# Designing a Minibinder Around a Loop Tryptophan

A tryptophan sits in a loop near the N-terminus of a DUF3467 domain-containing protein from Fibrobacter, offering a broad, flat ring for a binder to lean against. The site on this target takes in that loop and a helix whose nonpolar residues are flanked by arginine and lysine.

The target sequence: MAENKQPTVEWNDKDMRTTYVNATNVVAGREEVMMILGVNQAWQMNQEKVDVAISDRIVMNPYTAKRLAIMLSATVRAYENKYGKIDLGLTAPAASPAPTAPAADQKPAK

The starting design, a 93-residue helical minibinder: NNYPSREDVLEMERDVLEIYIEDNPDVDAEIFQQLVIGGILFAKHNLASKEDYIEFLLELKEEGKKMSKKYGNPKIEEIISSQADVALDKALN

The predicted pose of the binder on its target:
Amino acid sequence: MAENKQPTVEWNDKDMRTTYVNATNVVAGREEVMMILGVNQAWQMNQEKVDVAISDRIVMNPYTAKRLAIMLSATVRAYENKYGKIDLGLTAPAASPAPTAPAADQKPAK
Amino acid sequence: NNYPSREDVLEMERDVLEIYIEDNPDVDAEIFQQLVIGGILFAKHNLASKEDYIEFLLELKEEGKKMSKKYGNPKIEEIISSQADVALDKALN
């Protein structure tokens, strides 16, 4: 009897590569979602420009992107439950005023 | 990135699966299966030994039974056990 069961999947990791990324960008068009992945090289002394070495551009249909978003969300939440909240400092847009920066006062010289 | 213990890998996988189930009570079989496969693949590449990996797979099957009972959904155990059994067969042969 054929039941409506999920077929088993065999995964082949023979040619799997490991790539480190710390810079990501995501954009969607009508027919596709694109991810740009790379490494931010901002350790350089002169920081007027931030150099990002792009390693990959990944293109997927919007349905695949939605599945990925769901899986990433569950994974990050599990991580935060176990290791504590990840604070990215994303409380406001960069254009918002920030008048509360502490003043750097020198102690009076006598 | 730390190299976690078998217990840590199992806890993380259980937590990912439970968070998904709680957010998506109707459990999409394809997404859930992908989450299970991802956890199995992570364990395969990050546990210290094949013996730890095999024990992880057996423990994951037990977690699947507990989750199916907890959420009243036999599909959870079916998907977890099916994929864990494929992985066990490959690891033992």
């Amino acid at each position: 009897m054929a039941e409506n069961k999920q077929p088993t999947v065999e995964w082949n990791d023979k040619d799997m590569r490991t790539t480190y990324v710390n810079a990501t960008n995501v954009v969607a068009g009508r027919e596709e979602v694109m991810m740009i992945l790379g490494v931010n090289q901002a350790w350089q002394m002169n920081q007027e420009k931030v150099d990002v070495a792009i390693s990959d551009r990944i293109v997927m249909n919007p349905y695949t992107a939605k599945r990925l978003a769901i899986m990433l969300s569950a994974t990050v939440r599990a991580y935060e439950n176990k290791y504590g909240k990840i604070d990215l400092g994303l409380t406001a847009p960069a254009a918002s005023p920030a008048p509360t920066a502490p003043a750097a006062d020198q102690k009076p010289a006598k | 990135n730390n190299y976690p213990s078998r217990e840590d890998v199992l806890e993380m996988e259980r937590d990912v699966l439970e968070i998904y189930i709680e957010d998506n009570p109707d459990v999409d079989a394809e997404i859930f299966q992908q989450l299970v496969i991802g956890g199995i693949l992570f364990a395969k590449h990050n546990l210290a030994s094949k013996e730890d990996y095999i024990e992880f797979l057996l423990e994951l099957k037990e977690e699947g039974k507990k989750m199916s009972k907890k959420y009243g959904n036999p599909k959870i155990e079916e998907i977890i056990s099916s994929q864990a059994d494929v992985a066990l067969d490959k690891a033992l042969n």

At the outset, binder helix 1 lies against the target helix, helix 4 meets the loop containing the tryptophan, W11, and helix 2 touches both regions. The structures here are predicted, and each effect comes from comparing modelled interfaces, with nothing measured at the bench. Every mutant is made from the best binder so far, called the working design, and judged against it.

## 1. What does D to E at position 23 do?

The mutant ranks about the same and is not kept. Aspartate and glutamate both form a salt bridge from helix 1 to target R77, so this pairing seems to tolerate the extra length.

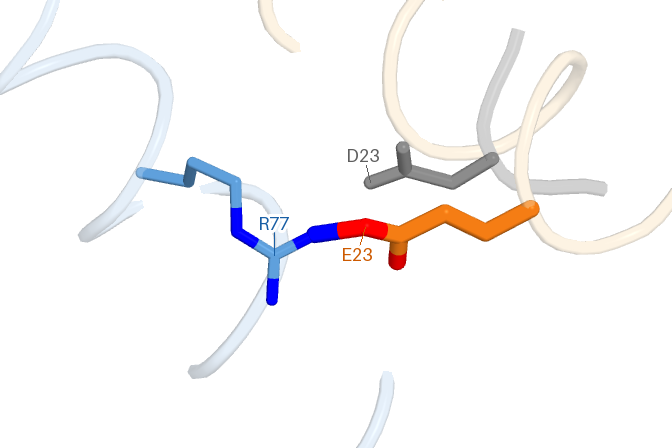
D to E at position 23 beside target R77, with the old side chain in gray, the new one in orange and the target in blue. Here and below, any dashes link polar atoms that lie close in one sampled model; the text follows the consensus of the predictions, so the two can differ.

## 2. How does E to D at position 11 fare?

It is predicted to be harmless, though no gain, so E11 stays. On binder helix 1, glutamate forms a salt bridge with target K82, while the shorter aspartate hardly reaches it. That bridge apparently contributes little.

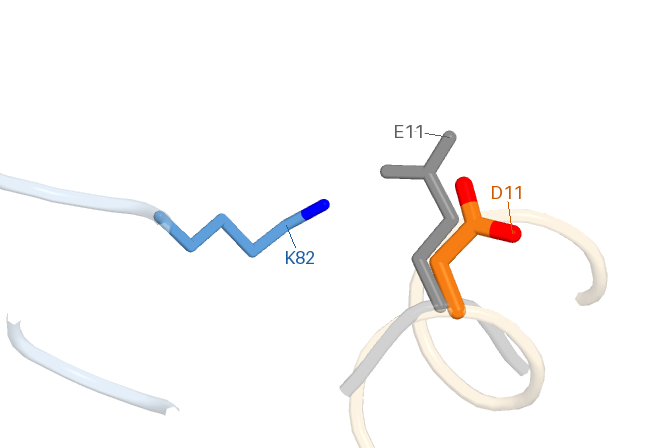
E to D at position 11, shown with target K82.

## 3. What happens with Q to Y at position 83?

The ranking holds level, and Q83 remains. This helix 4 glutamine hydrogen-bonds to the backbone of target V9, whereas tyrosine rests against V9. Binder A29 and Q33 also lose contact with target Q6, so gains and losses may cancel.

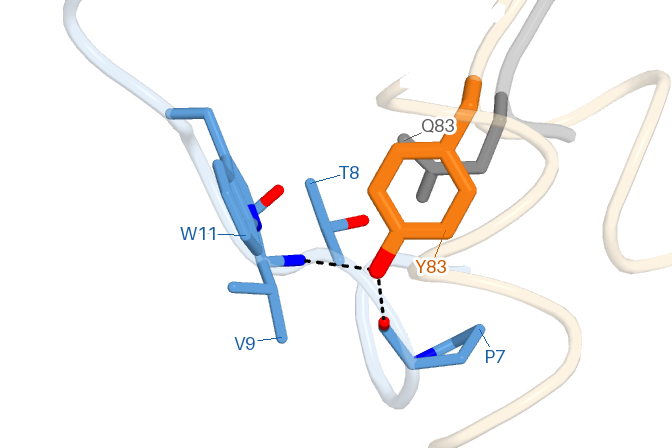
Q to Y at position 83 among target P7, T8, V9 and W11.

## 4. Does D to N at position 8 matter?

Predicted binding is essentially unchanged, and the mutation is dropped. Binder D8, on helix 1, lies against target K82 and pairs with its charge. Neutral asparagine finds no lasting partner, although new contacts from binder I31 to target M71 and binder K90 to target E10 may compensate.

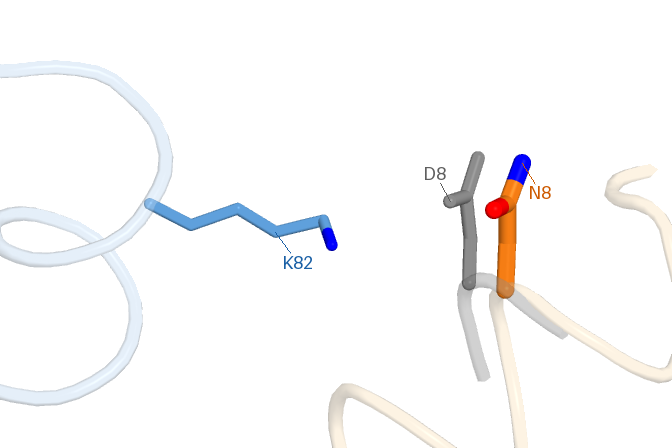
D to N at position 8, next to target K82.

## 5. What comes of A to G at position 29, Q to Y at position 34 and K to F at position 90?

Together they rank about level with the working design, and none is kept. On helix 2, G29 gives up most of alanine's contact with target Q6, and position 34 switches from target M71 to V9 and W11. On helix 4, F90 meets target E10, where lysine only grazed W11.

Meanwhile, binder I40 leaves target W11, and binder Q83 loses its hydrogen bond to the V9 backbone. The interface is rearranged without a net benefit.

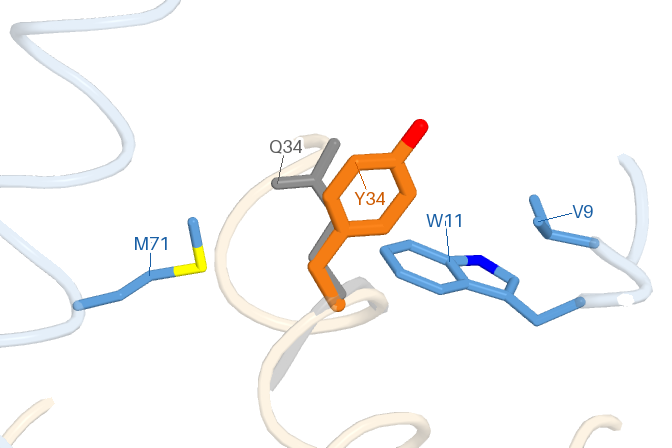
Q to Y at position 34, with target V9, W11 and M71.

## 6. What does L to I at position 41 change?

This mutant is predicted to bind more tightly and becomes the working design. Leucine on helix 2 contacts target W11, while isoleucine reaches both W11 and M16. Elsewhere, binder K44 settles against target D13, and binder S82 gains a hydrogen bond to target T8.

The two side chains are the same size, but isoleucine branches closer to the backbone. That shape probably fits the nonpolar surface of the tryptophan and methionine better.

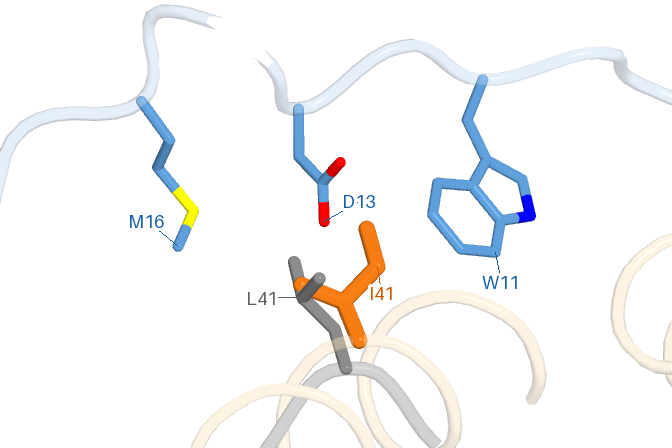
L to I at position 41, with target W11, D13 and M16.

## 7. How do E to D at position 30, I to Y at position 40 and I to V at position 41 fare together?

The mutant ranks far worse and is discarded. In the working design, binder E30 forms a salt bridge with target R67, I40 touches target W11, and I41 touches target W11 and M16. With these helix 2 mutations, the binder can no longer be placed reliably, leaving no new contacts to read.

Shortening two side chains while enlarging another may spoil the fit, but no single mutation can be blamed.

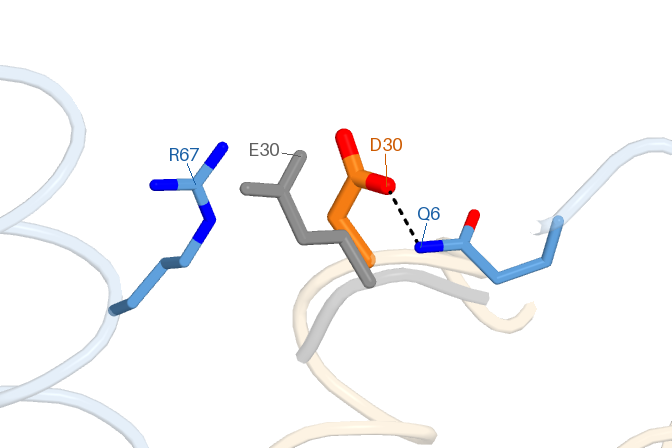
E to D at position 30, with target Q6 and R67.

## 8. What does E to D at position 11 do with I41 in place?

Once again the rank barely moves, and glutamate is retained. Aspartate gives up the salt bridge to target K82, and this time binder I40 also loses target W11. Neither contact looks essential.

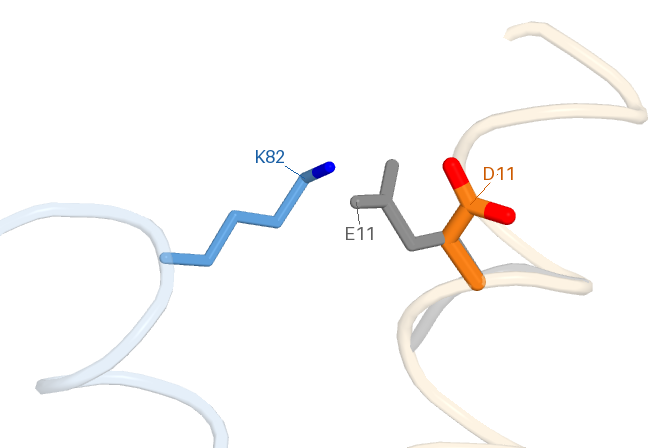
E to D at position 11, alongside target K82.

## 9. What is the effect of S to G at position 82?

The mutation is predicted to improve binding and joins I41 in the working design. Serine on helix 4 hydrogen-bonds to target T8. Glycine scarcely touches T8, but its binder neighbour Q83 now rests against that threonine.

Removing the side chain may let the loop sit more snugly on the helix. A hydrogen bond can be worth little when water could satisfy the same groups.

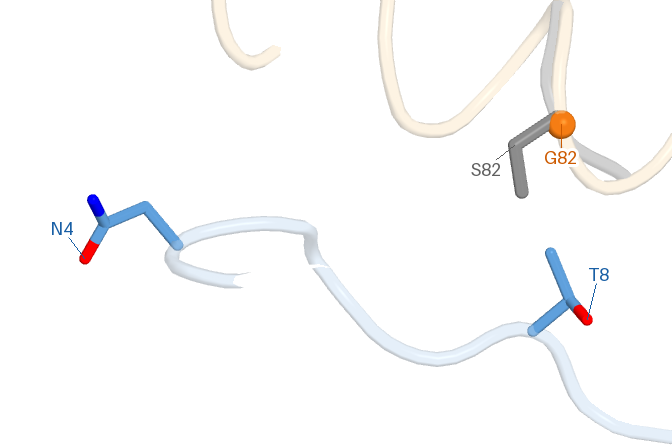
S to G at position 82, with target N4 and T8.

## 10. What about E to W at position 30, L to M at position 35 and V to K at position 86?

This combination is predicted to bind more weakly and is set aside. On helix 2, W30 touches target V9 and R67 but cannot make glutamate's salt bridge to R67, and M35 keeps leucine's contact with target M71. On helix 4, K86 retains valine's contact with target T8 and adds a salt bridge to target E10.

Binder Q83 gains a hydrogen bond to target W11, yet binder I31, Q34 and Q83 lose their packing against target I70, M71 and T8, respectively. Those losses may outweigh the new polar contacts, though the mutations cannot be judged separately.

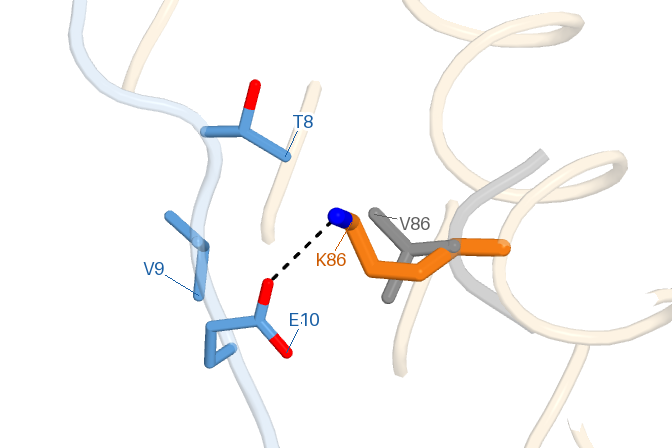
V to K at position 86, with target T8, V9 and E10.

## 11. Does A to P at position 29 make a difference?

It ranks much the same and is not adopted here. Proline lies against target Q6 just as alanine does, and binder M12 picks up a contact with target K82. Proline often disrupts helices, but is probably tolerated this early in helix 2.

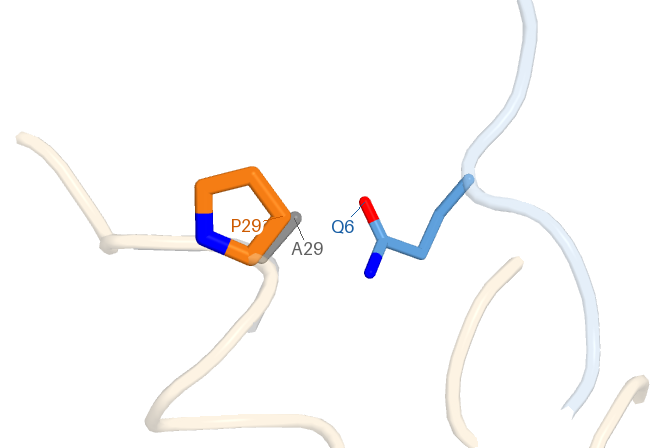
A to P at position 29, beside target Q6.

## 12. How does M to F at position 12 turn out?

The predicted effect is neutral, so the working design stands. Methionine on helix 1 touches target A78, while the phenylalanine ring spreads over T75, A78 and Y79. Target W11 gains contact with binder A87 but loses binder K44. Broader coverage of the target helix brings no clear advantage here.

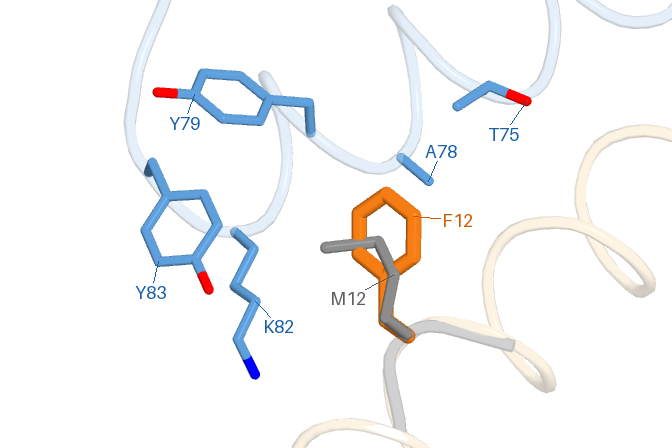
M to F at position 12, with target T75, A78, Y79, K82 and Y83.

## 13. What if M to F at position 12, A to P at position 29 and A to G at position 87 are combined?

The mutant ranks better, and all three mutations enter the working design. Binder F12 again extends from target A78 to T75 and Y79, and P29 keeps the contact with target Q6. Position 87 on helix 4 only brushes target W11, as either alanine or glycine. Binder K75 gains a hydrogen bond to the backbone of target N4.

F12 and P29 are each neutral alone, and G87 has no separate test. The gain could come from glycine or from the combination, and the contacts do not settle which.

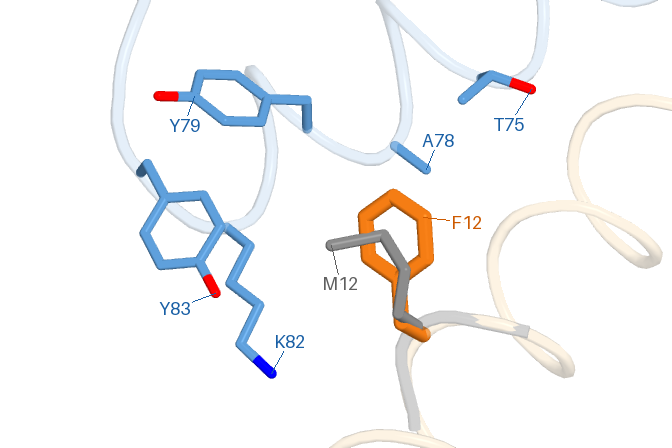
M to F at position 12 in the combined mutant, with target T75, A78, Y79, K82 and Y83.

## 14. What follows from I to F at position 41?

It is predicted to impair binding severely, so I41 stays. Isoleucine contacts target W11 and M16, whereas phenylalanine contacts D13 and M16 and lets go of the tryptophan. Binder K44 and K90 also lose their packing against W11, and binder H45 loses target M16. The ring seems too bulky for this spot and may displace the loop.

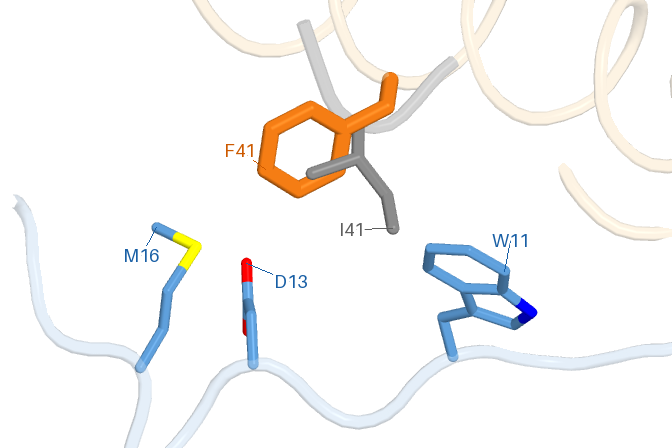
I to F at position 41, with target W11, D13 and M16.

## 15. Where does L to K at position 35 rank?

It ranks worse, and leucine is kept. Both side chains reach from helix 2 to target M71, and binder V16 even gains a contact with target A74, so contacts alone do not explain the drop. A plausible cause is the cost of partly burying a charge against nonpolar methionine.

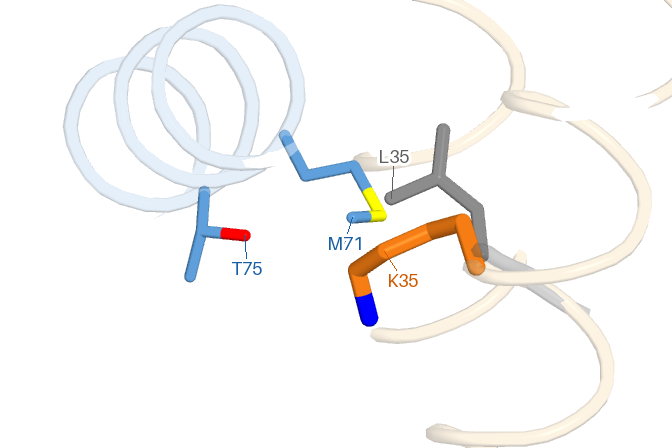
L to K at position 35, with target M71 and T75.

## 16. What does D to Q at position 23 do?

The mutation is predicted to be harmless but no help, and is not kept. Neutral glutamine on helix 1 loses the salt bridge and only skims target R77, while binder I40 regains target W11. Since glutamate is also tolerated, neither length nor charge seems critical here.

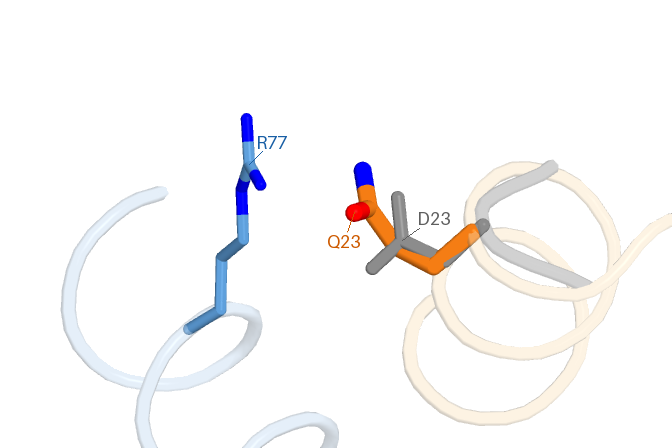
D to Q at position 23, beside target R77.

## What does this target want from a binder?

The best design overall is mutant 13: NNYPSREDVLEFERDVLEIYIEDNPDVDPEIFQQLVIGGIIFAKHNLASKEDYIEFLLELKEEGKKMSKKYGNPKIEEIISGQADVGLDKALN

It carries M to F at position 12, A to P at position 29, L to I at position 41, S to G at position 82 and A to G at position 87. It ranks far better than the starting design, and its interface is predicted with confidence.

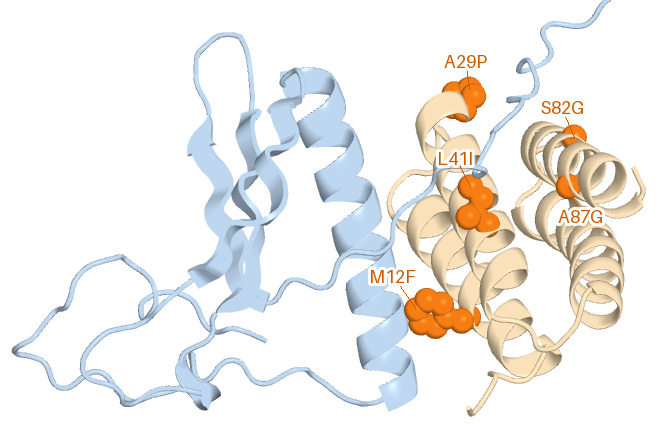
The final complex, with the target in pale blue, the binder in pale orange and side chains that differ from the start as orange spheres.

The predictions favor a close fit around target W11 and M16. Isoleucine is the best residue tried at binder position 41, with I37, K44, V86 and K90 also lining the tryptophan. Polar binder residues complete the loop interface: K44 and H45 pair with target D13, while Q33 and Q83 hydrogen-bond to the target backbone. Glycine is preferred to serine at position 82, and F12, P29 and G87 are favored as a set.

Along the target helix, the modelled interface relies on hydrophobic binder side chains at positions 12, 16, 19, 20, 31 and 35, with binder E30 pairing with target R67. The salt bridges from binder positions 8, 11 and 23 each appear dispensable when removed singly. The clearest things to avoid, according to the predictions, are a bulky ring at position 41 and a positive charge at position 35.